The target is a WD40 repeat domain-containing protein from Actinomycetes, possibly one domain of it: MTFSPDGHVLATAANDSTVKLWNVTDPARPKSLGKPLAAHDEAVYSVTFSPDGHVLATAANDSTVRLWNVTDPADAVPLGSPLTGHTAAVRSVAFTPDGTTLASAGHDSTVRLWDVSDPADAVPLGSPLTGHTAAVRSVAFSPDGTTL

The starting design is a 69-residue minibinder: SREERERERIERQAFQFINELAERVVEAASRGLLSAREFFEKFSLLLAMQDAVQRGDPARFRALLQQFQ

Computed backbone of the complex, before any changes:
Amino acid sequence: MTFSPDGHVLATAANDSTVKLWNVTDPARPKSLGKPLAAHDEAVYSVTFSPDGHVLATAANDSTVRLWNVTDPADAVPLGSPLTGHTAAVRSVAFTPDGTTLASAGHDSTVRLWDVSDPADAVPLGSPLTGHTAAVRSVAFSPDGTTL
Amino acid sequence: SREERERERIERQAFQFINELAERVVEAASRGLLSAREFFEKFSLLLAMQDAVQRGDPARFRALLQQFQ
């Protein structure tokens, strides 16, 4: 679960593999926004907004990352095809502060980077980051986007 | 290994439990049962619990759950 950058939208992962969006402009009166997103076929582990609030990234037990146009959160639509490459559950996703790169951390002990400058045509950046002896559990960028 | 599969199962259950708590908090707020302050306090704890599961820190998860309840 996460809040949009402006704090007006809450994204929650449901146990039915959907993602729900809520208007929380008044946090004492949350209001559902549109229909639940049929985001994945399995449990969603991580949801995050791009820094401009227009893209939602979802990561799930089905080994995929998916991107959504949430410029209108009541009418979220898929952006491009699922991001594949992980061989096990994707546990965590994060955008760089400028929104051009997405990192994904998988139970396959890899971190993968994606160029999401055009989120409808996201592409892998280089090779998976490896060298861990255990599953990678979470990923984050520093505020300036220079470290994980 | 059997230990790795058990850890994965426990972690999945912890995420599912956090998701259930989040839905209860939103539902309570939608019914007018929470102030804005209470909503943010509950969600701050849920976000911290989510981070504790992601980092593999069960002692912190339990402490945060105690504060949540």

The binder meets the target with two helices. Helix 1 runs from a polar region around target Y45, R91, H107 and R137, past N15, to W22 and P30. Helix 2 covers a nonpolar patch formed by target M1, F3, L10, V24 and P27. All structures and outcomes here are computed, and none comes from an assay. Each variant is compared with the parent, the best design so far, and every edit is to the binder.

## Variant 1: F15Y, E23W

F15 rests on target Y45, and E23 forms a salt bridge with target K20. Scored against the parent, F15Y with E23W is predicted to bind worse. Y15 keeps the ring contact, but W23 finds no steady partner. The lost charge pair is a plausible cause, though the edits are not separated.

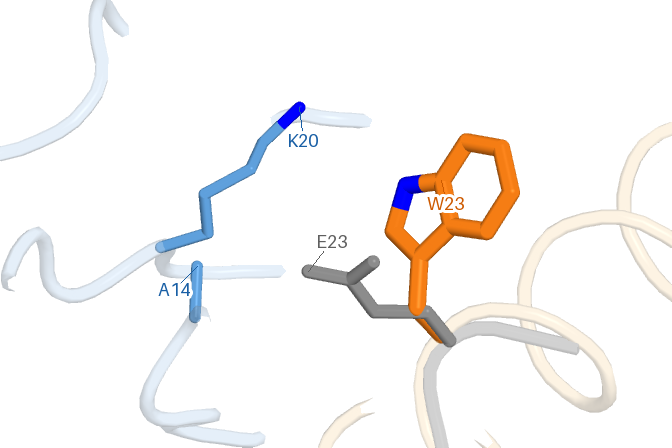
E23W beside target A14 and K20, with the old side chain gray, the new one orange and target residues blue. Here and below, any dashes link polar atoms that lie close in one sampled model; the description keeps to bonds found in a majority of the models.

## Variant 2: E11A

E11 pairs with target R91 and R137. Set beside the parent, E11A is indistinguishable in predicted binding and is not kept. Both salt bridges go, as does the hydrogen bond from binder E8 to target H107, while binder Q54 gains one to the backbone of target R91. Exposed salt bridges compete with water, which may explain their small net value.

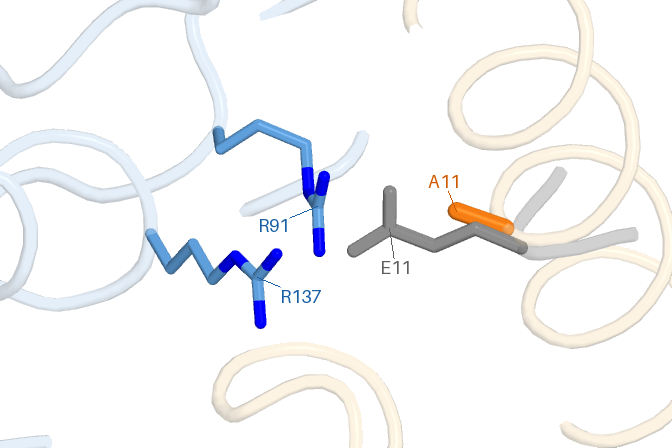
E11A with target R91 and R137.

## Variant 3: Q16L, L47F

Q16 lies against target N15, with a backbone hydrogen bond, and L47 touches target M1 and F3. With Q16L and L47F, predicted affinity stays flat and the parent remains. L16 preserves both interactions, as a backbone bond needs no polar side chain. F47 reaches only M1, so the ring brings no evident benefit.

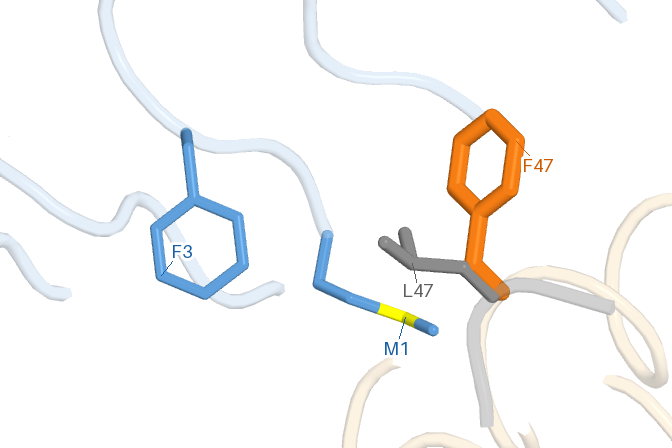
L47F with target M1 and F3.

## Variant 4: E11R, R12L, F39N

E11 pairs with the two target arginines, R12 packs against and hydrogen-bonds to target Y45 and also bonds to N61, and F39 covers target F3, V24 and P27. Binding of this variant is predicted to be far worse. The pose shifts, R11 brings positive charge near target R137, L12 cannot make the hydrogen bonds, and N39 retains only P27. Repulsion and lost nonpolar burial could both contribute.

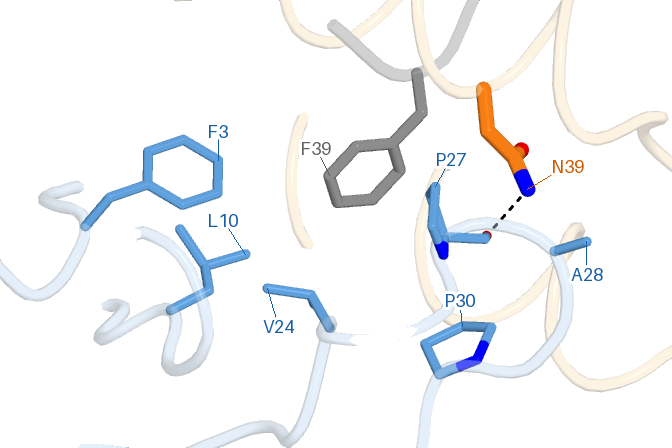
F39N among target F3, L10, V24, P27, A28 and P30.

## Variant 5: A36M

A36 sits against target P27. Compared with the parent, A36M is inferior in modelled binding. M36 still touches P27, but binder F39 loses target V24. The longer side chain probably disturbs the close seating of helix 2.

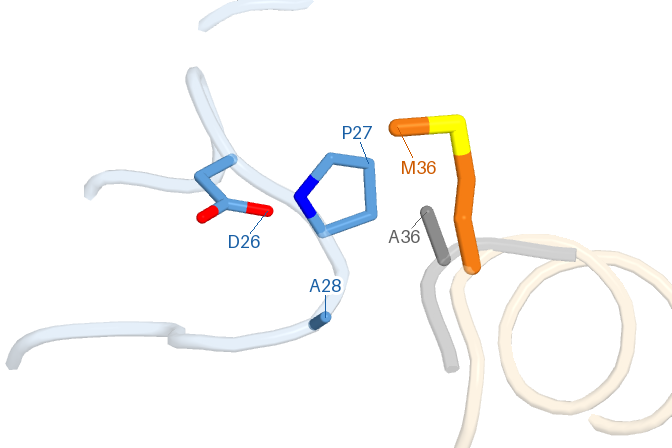
A36M beside target D26, P27 and A28.

## Variant 6: A29G, S35N, Q50Y

A29 packs against target P30, S35 grazes target A28, and Q50 hydrogen-bonds to the backbone of target M1. Predicted affinity goes down. G29 only brushes P30, N35 stays peripheral, and Y50 turns to target Y45. Glycine removes a packing methyl and tends to weaken helices, which may outweigh the new contacts.

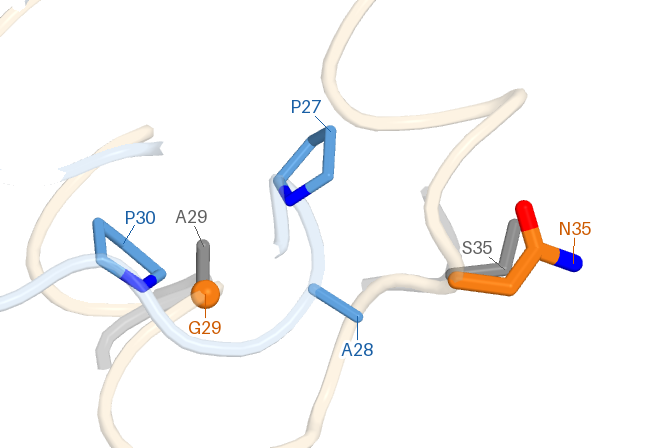
A29G and S35N near target P27, A28 and P30.

## Variant 7: V26I

V26 nestles against target W22 and P30. Scored against the parent, V26I is predicted to bind better, and it becomes the new parent. I26 keeps both contacts and also reaches target L10. The extra carbon likely fills spare nonpolar space while preserving valine's branched shape.

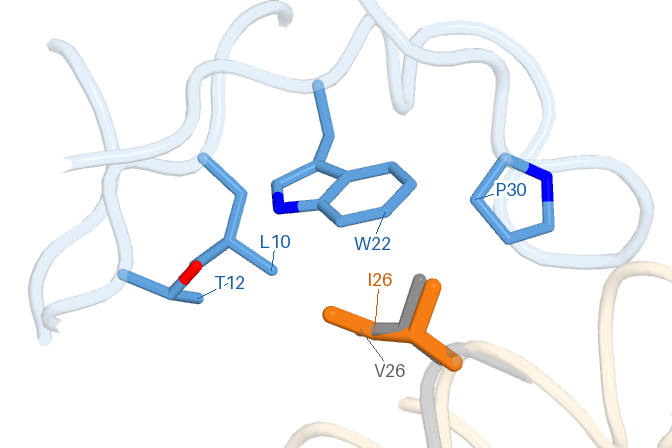
V26I with target L10, T12, W22 and P30.

## Variant 8: E8Y, R12I, F15I

E8 hydrogen-bonds to target H107, while R12 and F15 lean on target Y45. Set against the V26I parent, this variant shows inferior predicted binding. All three replacements touch the same partners, but binder E8, E11 and N19 each lose a hydrogen bond. Nonpolar packing seems a poor exchange here.

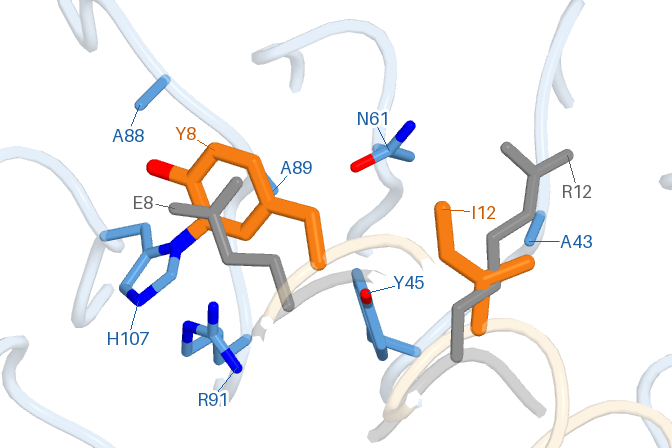
E8Y and R12I with target residues including Y45, N61, R91 and H107.

## Variant 9: R12L, F39Y, G56H

R12 contacts target Y45, F39 contacts target F3 and P27, and the loop residue G56 skirts target R137. Computed affinity falls. The pose moves, Y39 loses F3, and hydrogen bonds to target N15 and H107 disappear. L12 adds target A43, and H56 hardly engages. Tyrosine's hydroxyl may suit the nonpolar patch poorly, but it is not tested alone.

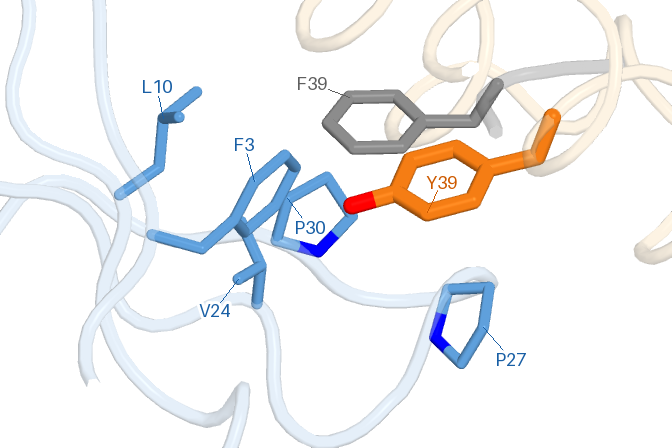
F39Y among target F3, L10, V24, P27 and P30.

## Variant 10: R7E, E11D, F43Y

R7 lies near the like-charged target R137, E11 bridges target R91 and R137, and F43 covers target M1, F3 and L10. The variant's predicted binding is judged worse than the parent's. E7 gains a salt bridge and D11 keeps both of its own, but Y43 trades L10 for T2. Binder I26 and A36 also lose their proline contacts, suggesting that disturbed packing outweighs better charge matching.

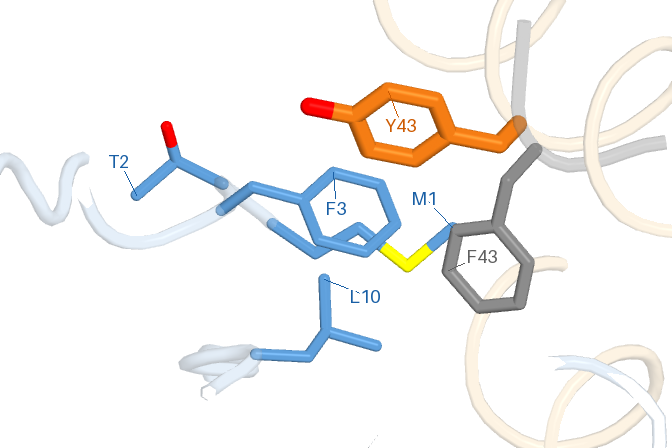
F43Y with target M1, T2, F3 and L10.

## Variant 11: E8F, R12M, L46Y

E8 bonds to target H107, R12 rests on target Y45, and L46 touches target M1. Beside the parent, this combination is far inferior in modelled binding. F8 and M12 keep their packing, and Y46 adds a bond to M1's backbone. However, the H107 hydrogen bonds vanish and binder N19 leaves target A13, hinting that helix 1 sits less well.

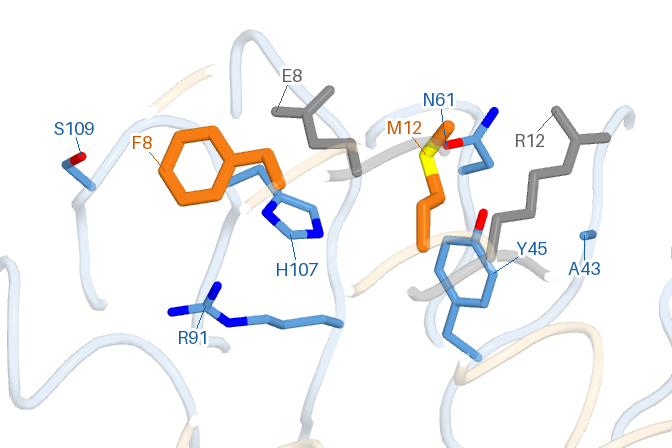
E8F and R12M with target residues including Y45, N61, R91 and H107.

## Variant 12: R12F, G56W

R12 packs against target Y45, and G56 is at the fringe near target R137. Predicted affinity drops. F12 touches target A43 and Y45, W56 has no lasting contact, and binder E11 loses its bond to target H107. Every nonpolar replacement of R12 so far belongs to a poorer variant, so this edge may prefer a polar tip, though other edits always accompany it.

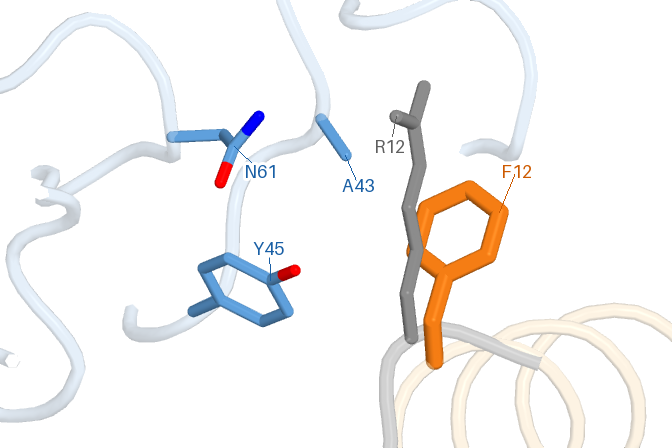
R12F with target A43, Y45 and N61.

## Variant 13: A36I, F39P, L46S

A36 and F39 share target P27, F39 also meets F3, and L46 lies on target M1. This variant is predicted to bind far worse. It cannot be placed on the target reliably, so its contacts are unknown. Proline may break helix 2, isoleucine may crowd P27, and serine removes nonpolar surface.

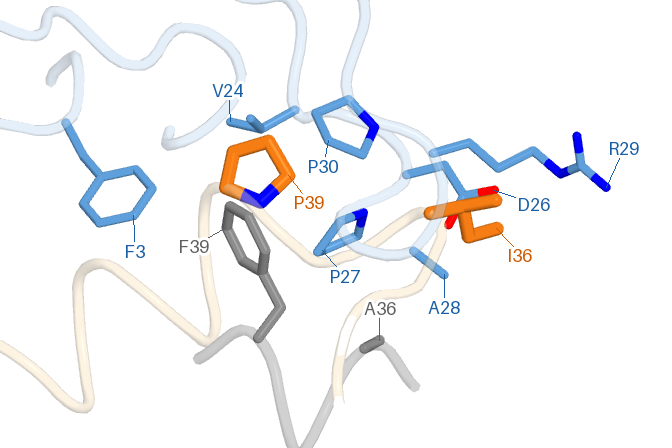
F39P and A36I, laid onto the parent's pose, near target residues including F3, V24, P27 and P30.

## Variant 14: F39W, L46V, G56Q

F39 touches target F3 and P27, L46 touches target M1, and G56 barely reaches target R137. Against the parent, computed binding is far inferior. W39 leaves F3 for P30 and bonds to P27's backbone, V46 keeps M1, and Q56 meets target R91. Binder N19 and S30 lose their bonds to the backbone of target A13 and P30, perhaps because the resized side chains reseat the helices.

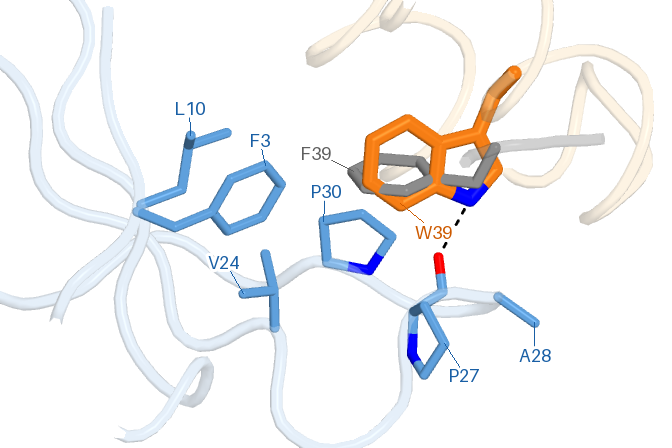
F39W among target F3, L10, V24, P27, A28 and P30.

## Variant 15: E8L, L34R

E8 packs against and hydrogen-bonds to target H107, while L34 grazes target A28. Predicted affinity declines. L8 keeps only the packing, and R34 remains marginal. The missing bond may matter, but E11A lost it without penalty, so the contacts do not fully explain the result.

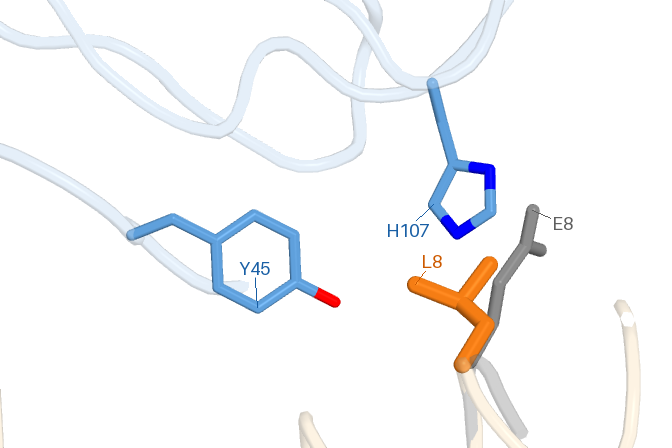
E8L with target Y45 and H107.

## Variant 16: Q16V, E20D, Q50E

Q16 contacts target N15, E20 brushes it, and Q50 bonds to the backbone of target M1. Scored against the parent, the variant is predicted to bind better, and all three edits are carried forward. The new residues make essentially the same contacts, while binder Q54 gains hydrogen bonds to the backbone and side chain of target R91. These may help, but no single edit can be credited.

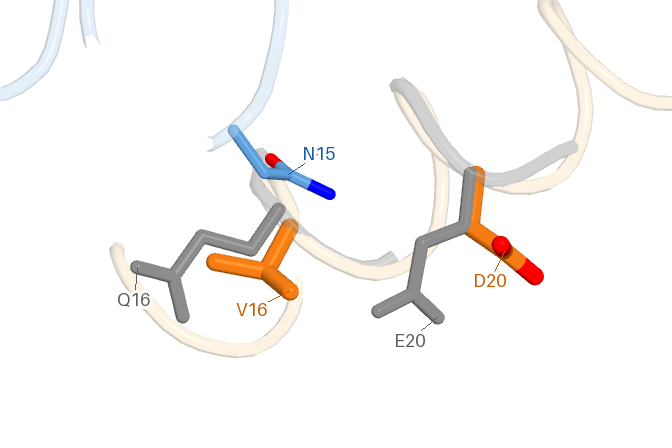
Q16V and E20D beside target N15.

## Variant 17: V16H, A29F

V16 lies on target N15, and A29 on target P30. Set against the new parent, this pair is far inferior in predicted binding. No dependable pose emerges. A phenyl ring may not fit where a methyl met P30, although H16 could share the blame.

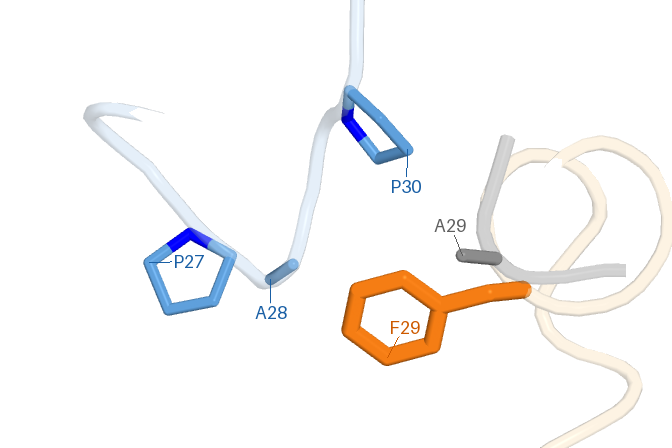
A29F near target P27, A28 and P30.

## Variant 18: E11A, F39L

E11 bridges target R91 and R137, and F39 spans target F3, V24 and P27. Predicted affinity falls steeply. A11 makes no steady contact, and L39 retains only P27. Since E11A alone was neutral in an earlier parent, F39L is the likelier cause: leucine appears unable to cover the patch as the ring does.

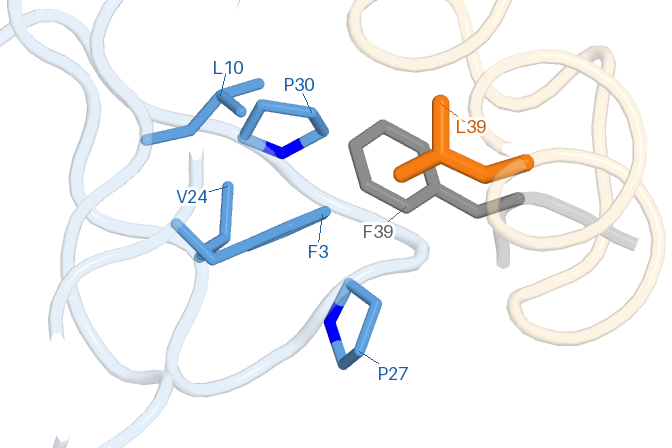
F39L among target F3, L10, V24, P27 and P30.

## Variant 19: S30Q, F40L

S30 hydrogen-bonds to the backbone of target P30, and F40 touches target F3 and P27. Predicted binding is judged better than the parent's, and both edits are kept. Q30 preserves the bond and adds packing against P30. L40 retains both partners, while binder F39 shifts from F3 to P30. A closer fit around the target's proline loop could come from either edit.

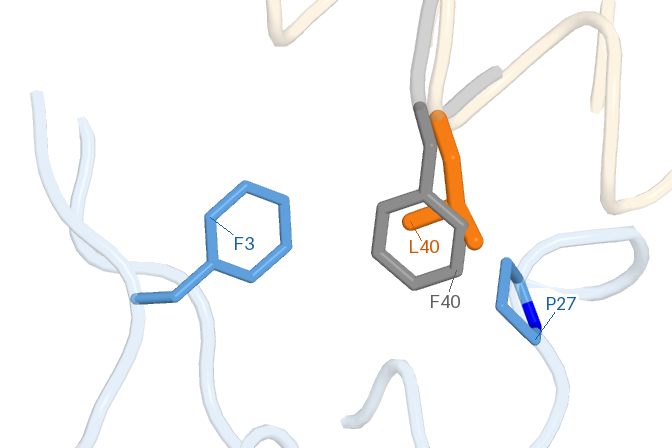
F40L with target F3 and P27.

## The final design

The best design overall carries Q16V, E20D, V26I, S30Q, F40L and Q50E: SREERERERIERQAFVFINDLAERVIEAAQRGLLSAREFLEKFSLLLAMEDAVQRGDPARFRALLQQFQ

It is predicted to bind far better than the starting design, with a confidently modelled interface.

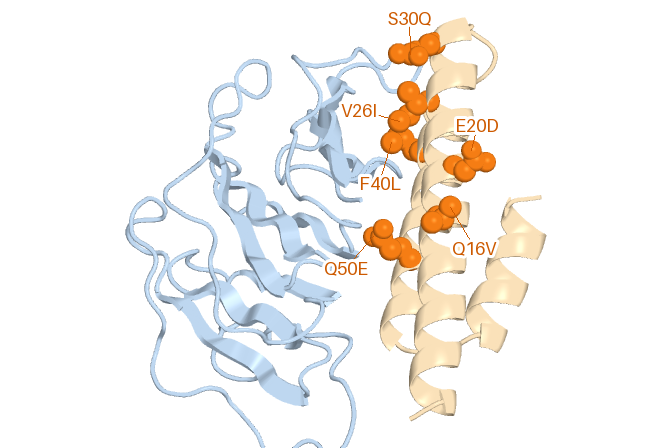
The final complex, with the target pale blue, the binder pale orange and side chains that differ from the start as orange spheres.

## What this target wants

The predictions favor closely fitted nonpolar side chains over target M1, F3, L10, W22, V24, P27 and P30. On the binder, that means isoleucine at 26, phenylalanine at 39 and 43, leucine at 40, 46 and 47, and small alanines at 29 and 36. Every variant that replaces F39 or L46 fares worse, although none changes them alone.

Around this core, the predictions favor hydrogen bonds from binder E8 to target H107, N19 to A13 and N15, Q30 to P30, E50 to M1, and Q54 to Y45 and R91. Binder F15 packs on target Y45 and V16 on target N15, while the salt bridges of binder E11 appear dispensable in isolation.

They disfavor added bulk at 36, glycine or a ring at 29, proline in helix 2, hydroxyls on the core phenylalanines, and nonpolar replacements at 8, 12 and 23. Most of these warnings rest on combined edits, and the predicted gains all come from modest changes in size, shape or charge that preserve existing contacts at the edited positions.